Designing a minibinder against MGME1

The surface this binder covers on human MGME1, a mitochondrial exonuclease (UniProt Q9BQP7), has two parts. One is a helix displaying phenylalanine and leucine among polar and positively charged side chains. The other is a loop and short helix where proline and phenylalanine lie beside glutamine and serine.

Target sequence: VPQNWFPIFNPERSDKPNASDPSVPLKIPLQRNVIPSVTRVLQQTMTKQQVFLLERWKQRMILELGEDGFKEYTSNVFLQGKRFHEALESILSPQETLKERDENLLKSGYIESVQHILKDVSGVRALESAVQHETLNYIGLLDCVAEYQGKLCVIDWKTSEKPKPFIQSTFDNPLQVVAYMGAMNHDTNYSFQVQCGLIVVAYKDGSPAHPHFMDAELCSQYWTKWLLRLEEYTEKKKNQ

Starting binder, 88 residues: SPERLEEIIRKLEEAVKLFEEGKIEEAYDILWEVLEELMELIEETGDPELYEILLRVFDALDLIDEGRPEEAIRILEEAIRRLEELIE

Backbone model:
């Protein structure tokens, strides 16, 4: 049980977006500060199993590709992920701020992979938007807040070269989602709250993406685990 | 240490039963617990057989993700037998 428990939901907020809000999704800019990001906290508190898997994967890839080949491979994977998120932001933005459609950006297998999910996404309220939890002192940049099959969700898009058919296959992704959710629900830049989450894992070959829906009960369970990771991070920094 | 190996065996047996019943997510959670316990034992003992068993449990999780549960179950049953030999 976390020593510094804090609720994920805000009882003083509506769980419905303001009907008078403009149709343009919120995009709160990320401000640099000294408090940790969600991804930093998770990276610094990986379990022994996660560290083992990562190191074994690195060693296998370096053996196969060489150190320079591995660096090139990881740079390319990072670029593909960045392009995927850029394409999704463009697709989901009602205004298309650049006015241009980059056909190469839309031709990725990852975009093909998520098409059946995108058909169920509507009512986009935020895209690539900063969140901050002022009490627990962490920040993040959420991918998307929108309705999925009628439920308002914090949506996190992921690329993967391996199948992730179960939420357990996604390691820390559920913690990332609930950390963003909890921050948004208590962030003064937002006037509403969200109680559900969605992780969408997309595949390079265009295979149908796996959605992992998280209802409020499941989000509360992962929120407790997130709080424990945040406490672990804080304790590590005190001892450094 | 025999008591901890026996507990790991019981968890693996429960996971196999859950996989056979189609309760994949519950079994998956148990396997993560097994991996944690195996890693603690490996750190304490340095036993290379435990390390090989750890690798097989990871292989089983990969097979579950790939939609090949019958192969995963056989690997887990092998891991159980190998653990039982360490107790004897």
């Amino acid at each position: 049980v976390p020593q510094n428990w804090f609720p994920i939901f805000n009882p003083e907020r509506s769980d419905k977006p303001n009907a008078s809000d403009p149709s343009v999704p919120l995009k709160i800019p990320l401000q640099r500060n000294v408090i940790p990001s969600v991804t930093r906290v998770l990276q610094q508190t990986m379990t022994k199993q996660q560290v083992f898997l990562l190191e074994r994967w690195k060693q296998r890839m370096i053996l196969e590709l060489g150190e320079d080949g591995f660096k090139e491979y990881t740079s390319n994977v990072f670029l593909q992920g960045k392009r995927f998120h850029e394409a999704l932001e463009s697709i989901l933005s009602p205004q298309e701020t650049l006015k241009e459609r980059d056909e190469n950006l839309l031709k990725s297998g990852y975009i093909e992979s998520v098409q059946h999910i995108l058909k169920d996404v509507s009512g986009v309220r935020a895209l690539e938007s900063a969140v901050q939890h002022e009490t627990l002192n962490y920040i993040g940049l959420l991918d998307c807040v929108a309705e999925y099959q009628g439920k308002l969700c914090v949506i996190d898009w992921k690329t993967s070269e391996k199948p992730k058919p179960f939420i357990q296959s996604t390691f820390d992704n559920p913690l990332q989602v609930v950390a963003y959710m909890g921050a948004m629900n208590h962030d003064t830049n937002y006037s509403f709250q969200v109680q559900c989450g969605l992780i969408v894992v997309a595949y390079k070959d265009g295979s149908p993406a796996h959605p992992h829906f998280m209802d409020a009960e499941l989000c509360s369970q992962y929120w407790t685990k997130w709080l424990l990771r945040l406490e672990e991070y804080t304790e590590k920094k005190k001892n450094q | 240490s025999p008591e901890r190996l026996e507990e790991i065996i019981r968890k693996l047996e429960e996971a196999v039963k859950l996989f056979e019943e189609g309760k994949i997510e519950e079994a998956y959670d148990i396997l993560w617990e097994v991996l944690e316990e195996l890693m603690e034992l490996i750190e304490e003992t340095g036993d290379p057989e435990l390390y090989e068993i750890l690798l097989r449990v990871f292989d089983a999780l990969d097979l579950i993700d790939e939609g090949r549960p019958e192969e995963a179950i056989r690997i887990l049953e092998e891991a159980i037998r190998r653990l039982e030999e360490l107790i004897e």

The binder docks through its second and third helices. Its Met39, Tyr51, Leu54, Leu55 and Phe58 gather around target Phe52, while its Ile24, Tyr28 and Ile64 meet target Phe166. Binder Trp32 spans both parts, touching target Gln49, Leu53 and Phe171.

All structures here are models, and all outcomes are predictions from scoring them, not measurements. Each round makes substitutions in the template, the best binder so far, and is judged against it.

Problem 1. What follows from Y28L/M39L/D59W, which puts two leucines in helix 2 and a tryptophan in helix 3?

Solution. Predicted affinity falls sharply, and the template stays. In the starting binder, Tyr28 lies against target Phe166 and Gln168 and hydrogen-bonds to Ser169, Met39 meets target Lys48, Gln49 and Phe52, and Asp59 has no lasting partner. The variant cannot be placed reliably, so its contacts cannot identify a culprit.

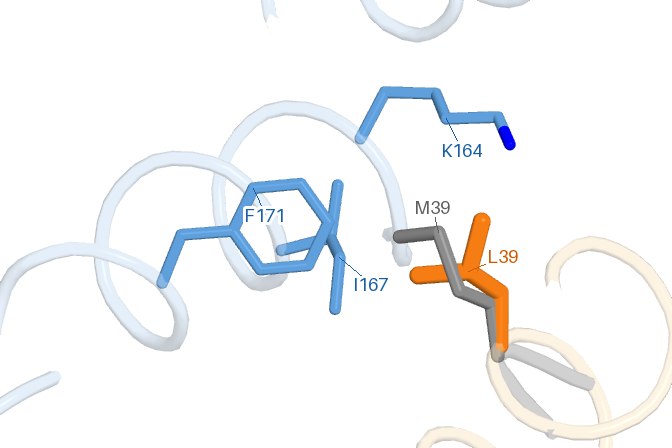
M39L, with the old binder overlaid on the new pose, shows the old side chain in gray, the new in orange, and target Lys164, Ile167 and Phe171 in blue. The close-ups each come from a single predicted structure, whose polar contacts are dashed; only those that persist from model to model count as bonds in the text.

Problem 2. How do the same positions respond to Y28I/M39L/D59E?

Solution. Predicted affinity rises slightly, and this becomes the template. Ile28 keeps the contacts with target Phe166 and Gln168 but loses the hydrogen bond to Ser169, which suggests that bond is dispensable. Leu39 retains methionine's partners, Glu59 finds no consistent one, and binder Glu43 stops packing against target Lys48 while keeping their salt bridge. These contacts do not explain the gain.

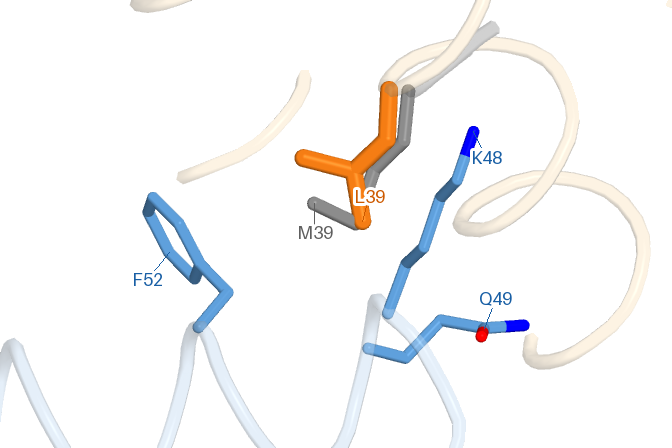
M39L is shown beside target Lys48, Gln49 and Phe52.

Problem 3. I28L/Y51F moves a side-chain branch in helix 2 and removes a hydroxyl in helix 3. What is the effect?

Solution. The pair is predicted to be severely damaging and is dropped. In the template, Ile28 touches target Phe166 and Gln168, and Tyr51 rests on target Phe52. No dependable docking emerges afterward, so why such modest changes cost so much is unclear.

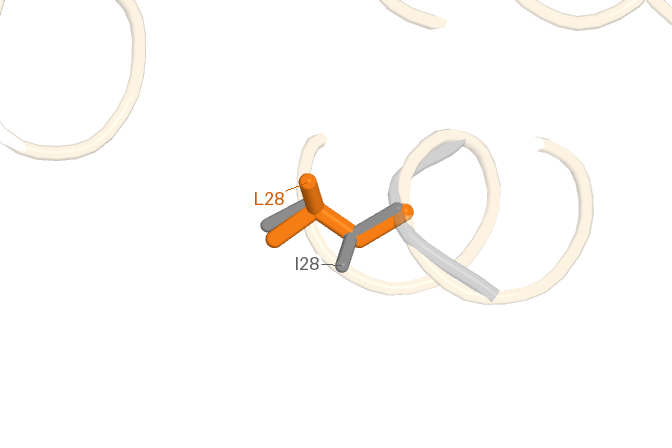
I28L is shown with the old binder overlaid on the new pose and no target residue near enough to draw.

Problem 4. What happens when E25N/E36G/L39S/E43Y alters helix 2 along its length?

Solution. The variant is far inferior by the score, and the template stands. Glu25 had met target Phe166 and Gln168, while Glu36, Leu39 and Glu43 together covered target Lys48, Gln49 and Phe52. The new binding geometry is uncertain. Removing the charge that pairs with Lys48, shrinking a hydrophobic side chain and putting flexible glycine in a helix could each contribute.

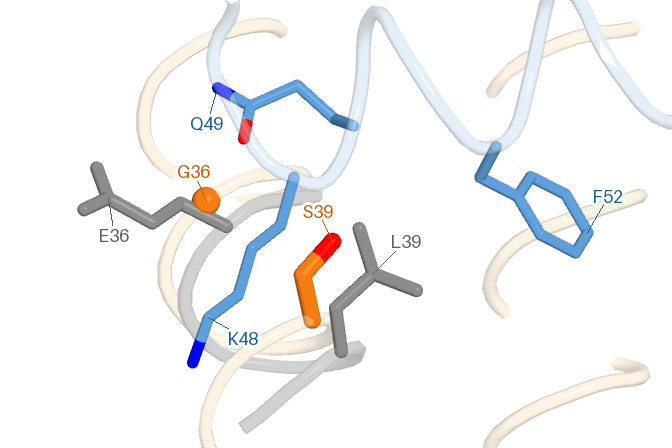
L39S and E36G appear with target Lys48, Gln49 and Phe52.

Problem 5. How does I28L/P48L fare, with one new leucine in helix 2 and another in helix 3?

Solution. It is predicted to be tolerated, scoring about the same, and the template is unchanged. Leu28 meets target Phe166 and Gln168 as isoleucine does, and binder Asp29 gains packing and a hydrogen bond with Gln168. Binder position 48 has no persistent target contact either way. Leucine can evidently fit at 28, which shifts suspicion in round 3 toward Y51F, without proving it.

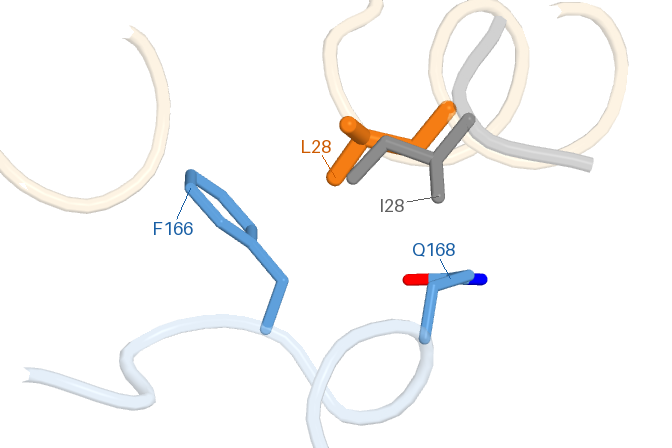
I28L is drawn next to target Phe166 and Gln168.

Problem 6. What comes of I28L/E43Q/F58M/E59D/E66Y, spread across both docking helices?

Solution. The set is predicted to be advantageous and becomes the template. Met58 keeps phenylalanine's contacts with target Phe52 and Leu53 and adds Arg56. Tyr66 settles against target Pro163, which glutamate only grazed; aromatic rings often pair well with proline. Leu28 keeps its predecessor's partners, and Asp59 remains unengaged.

Gln43 gives up the salt bridge to target Lys48, and binder Glu36, Leu39 and Leu55 lose packing against target Gln49, Lys48 and Phe52, respectively. The new contacts may outweigh these losses, but no single substitution can take the credit.

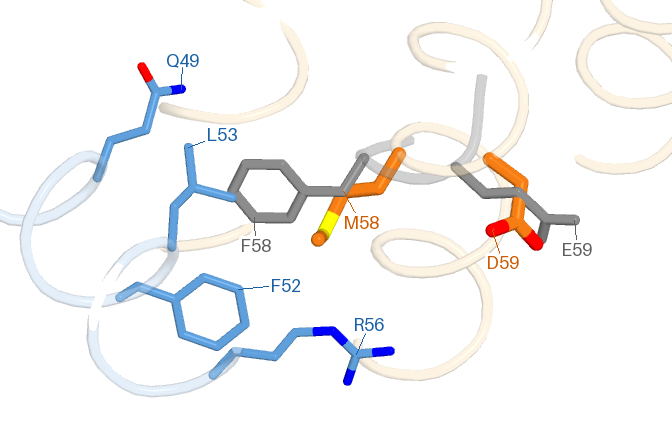
F58M and E59D are shown with target Gln49, Phe52, Leu53 and Arg56.

Problem 7. In helix 2, E25D/Q43E shortens one acidic side chain and restores another. Which way does the prediction move?

Solution. Predicted affinity falls slightly, so the pair is set aside. Glu43 renews the salt bridge to target Lys48, which Gln43 hardly reached, and Asp25 touches target Gln168 as Glu25 did. The shorter aspartate may fit less well, though the contacts show no clear penalty.

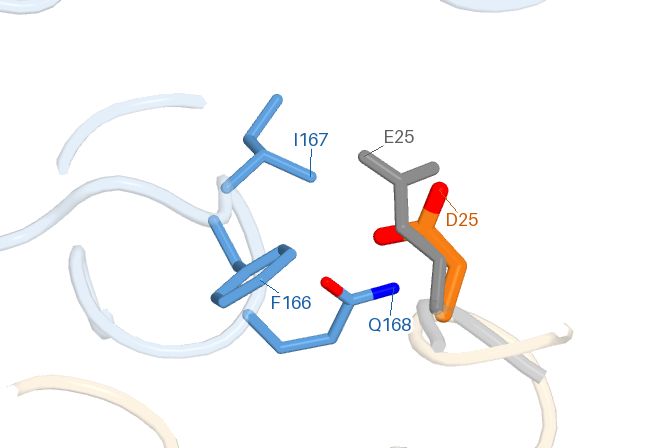
E25D appears beside target Phe166, Ile167 and Gln168.

Problem 8. What about I24P/Q43E, which pairs that glutamate with a proline early in helix 2?

Solution. This design is slightly superior by the score and takes over as template. Pro24 replaces isoleucine against target Phe166, binder Glu25 gains contact with that ring, and Glu43 again pairs with target Lys48. Proline often suits the first turn of a helix, where its missing amide hydrogen costs little. Either substitution could supply the gain.

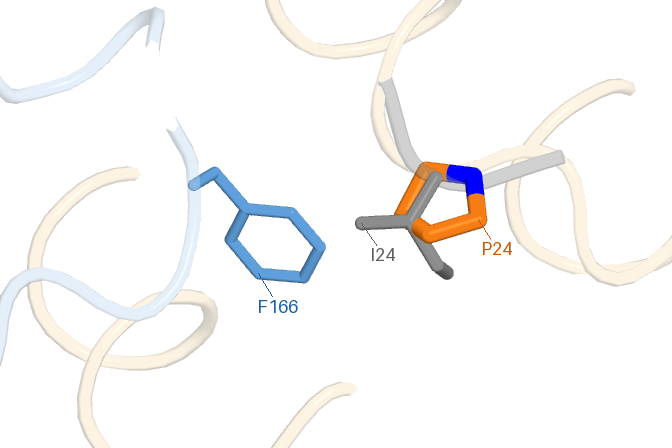
I24P is shown against target Phe166.

Problem 9. What does P24L do alone?

Solution. Predicted affinity falls a little, and proline stays. Both residues touch target Phe166, so the preference may reflect proline's compact shape or constrained backbone.

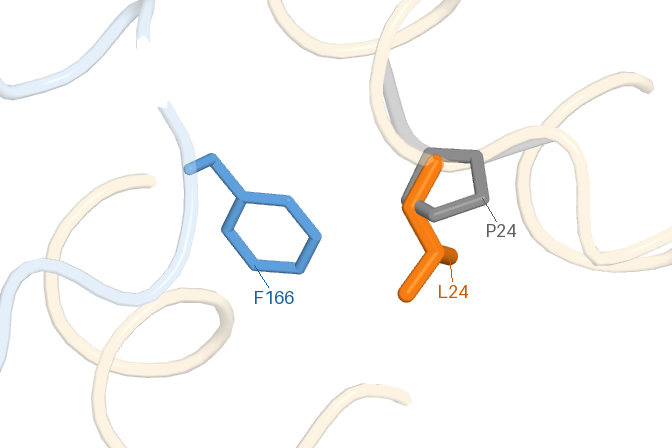
P24L is drawn with target Phe166.

Problem 10. P24I/L39V puts two beta-branched residues in helix 2. How does it compare?

Solution. It is predicted to be mildly damaging and is not kept. Ile24 still meets target Phe166. Val39 retains target Gln49 but trades Phe52 for Lys48. Binder Trp32 loses its packing and backbone hydrogen bond with Gln49, although binder Glu36 gains contact there. Valine may be too short to reach Phe52, but losing proline could also matter.

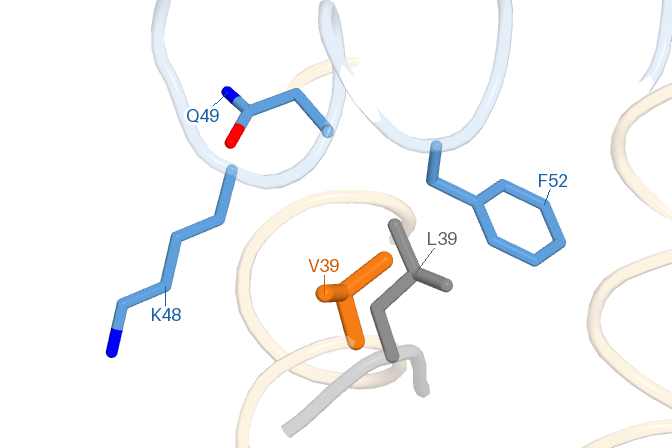
L39V appears with target Lys48, Gln49 and Phe52.

Problem 11. What results from P24I/E36M, which combines that isoleucine with a methionine in the middle of helix 2?

Solution. By the score it is slightly inferior, leaving the template in place. Met36 lies against target Lys48 and Gln49, whereas Glu36 only brushed Gln49. Ile24 maintains contact with target Phe166, but binder Glu25 loses it. Any benefit from methionine seems too small to offset replacing proline.

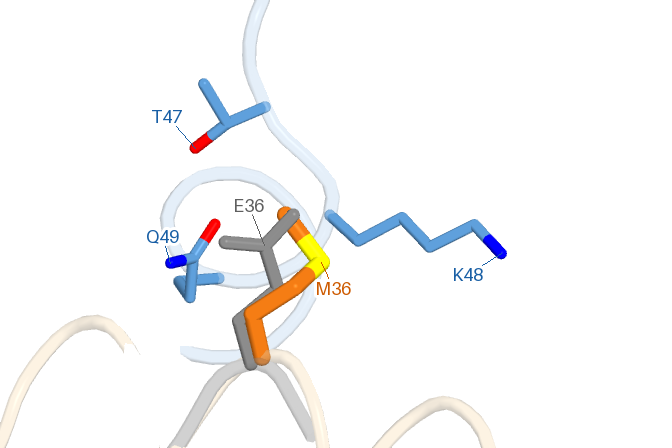
E36M is shown beside target Thr47, Lys48 and Gln49.

Problem 12. L35M/L55I/L61W replaces one leucine in helix 2 and two in helix 3. What is the outcome?

Solution. Predicted affinity rises, and all three enter the template. Leu61 had no regular partner, but Trp61 rests on target Gln168 and hydrogen-bonds to Ser169, as suits a broad ring with a hydrogen-bond donor. Met35 keeps target Gln49 and adds Leu53, while Ile55 keeps target Arg56 and adds Phe52.

Binder Trp32, Glu36 and Leu39 also gain packing with target Gln50, Gln49 and Lys48, respectively, though binder Asp62 loses a salt bridge to target Lys162. Fuller coverage of both patches plausibly explains the joint gain.

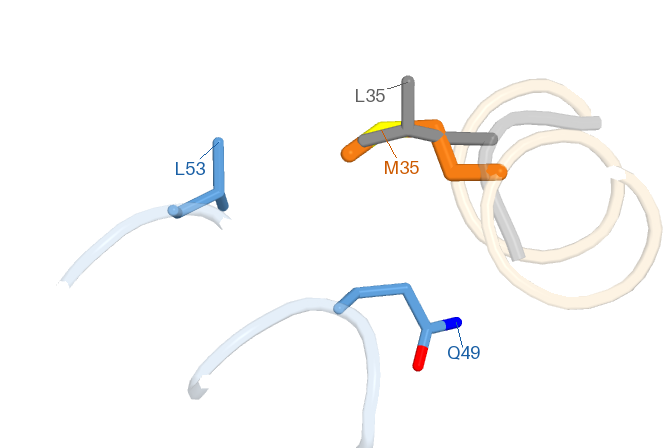
L35M is drawn with target Gln49 and Leu53.

Problem 13. How does the design respond to M58V, a smaller, branched side chain in helix 3?

Solution. The substitution is predicted to be advantageous and is carried forward. Met58 touched target Phe52, Leu53 and Arg56, whereas Val58 touches only Leu53. The gain belongs to this substitution, yet the contacts alone do not explain it. Perhaps valine relieves crowding or has less flexibility to lose on binding.

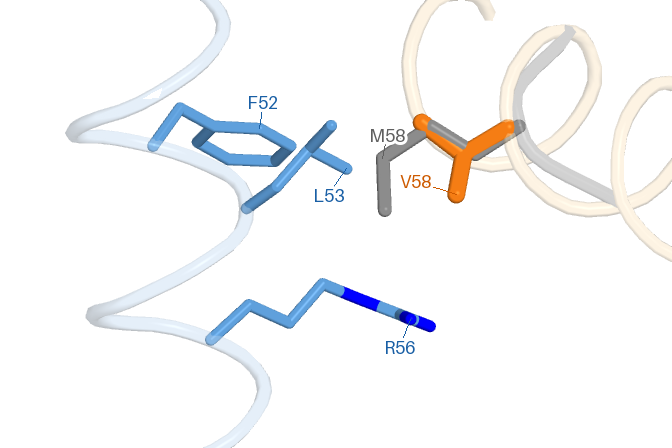
M58V appears beside target Phe52, Leu53 and Arg56.

Problem 14. What does D29T/W32V/M35N do across successive turns of helix 2?

Solution. Predicted affinity falls, and the template is retained. Trp32 lay against target Gln49, Gln50, Leu53 and Phe171 and made a backbone hydrogen bond with Gln49; Val32 merely skims Gln49. Asn35 adds a hydrogen bond to target Gln49 but loses Leu53, and Thr29 keeps the hydrogen bond to target Gln168 without the packing.

Elsewhere, binder Glu25 and Glu36 gain hydrogen bonds to target Gln168 and Thr47, respectively, Glu36 shifts its packing from target Gln49 to Lys48, and binder Glu40 loses its salt bridge to Lys48. The new polar contacts apparently cannot repay these losses, especially the hydrophobic burial.

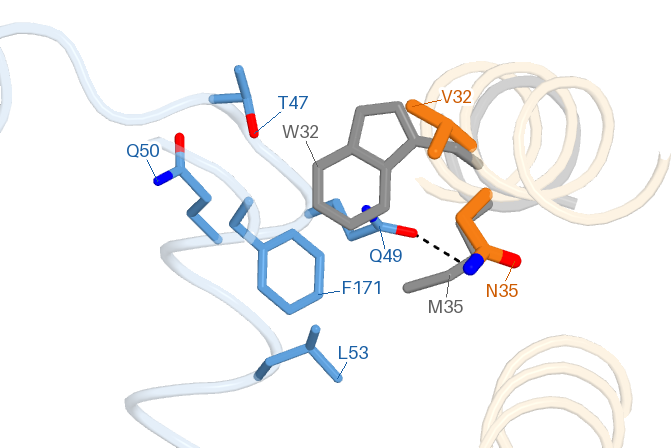
W32V and M35N are shown with target Thr47, Gln49, Gln50, Leu53 and Phe171.

The best design comes from round 13 and is far superior to the start by the score, with a confidently modelled interface. Its net substitutions are I24P/Y28L/L35M/M39L/L55I/F58V/L61W/E66Y.

Final binder: SPERLEEIIRKLEEAVKLFEEGKPEEALDILWEVMEELLELIEETGDPELYEILIRVVDAWDLIDYGRPEEAIRILEEAIRRLEELIE

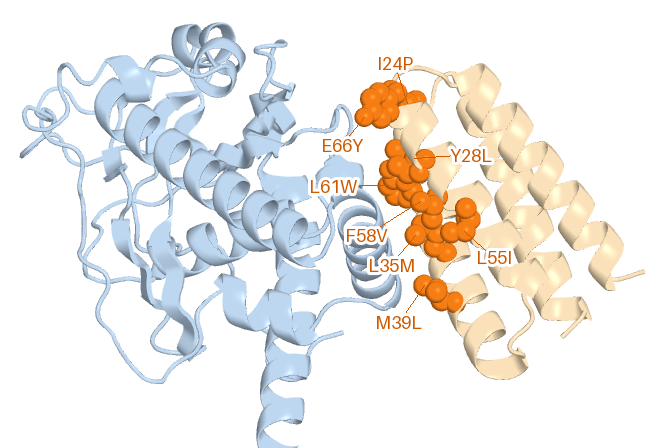
The final complex shows the target in pale blue and the binder in pale orange, with side chains that differ from the start as orange spheres.

Over target Phe52 and Leu53, the predictions favor a fitted hydrophobic surface: binder Trp32 bridging toward target Phe171, Met35 and Leu39 for reach, Tyr51, Leu54 and Ile55 around Phe52, and compact valine in preference to methionine at 58. Binder glutamates at 40 and 43 complement target Lys48.

At the other patch, they favor binder Pro24, Glu25, an aliphatic residue at 28 and Ile64 around target Phe166. Binder Asp29, Trp61 and Asp65 supply hydrogen bonds to target Gln168 or Ser169, and Tyr66 covers target Pro163.

The predictions argue against small or polar replacements at binder positions 32, 35 and 39, and for caution with glycine at 36 or phenylalanine at 51, although each warning rests on substitutions made in combination.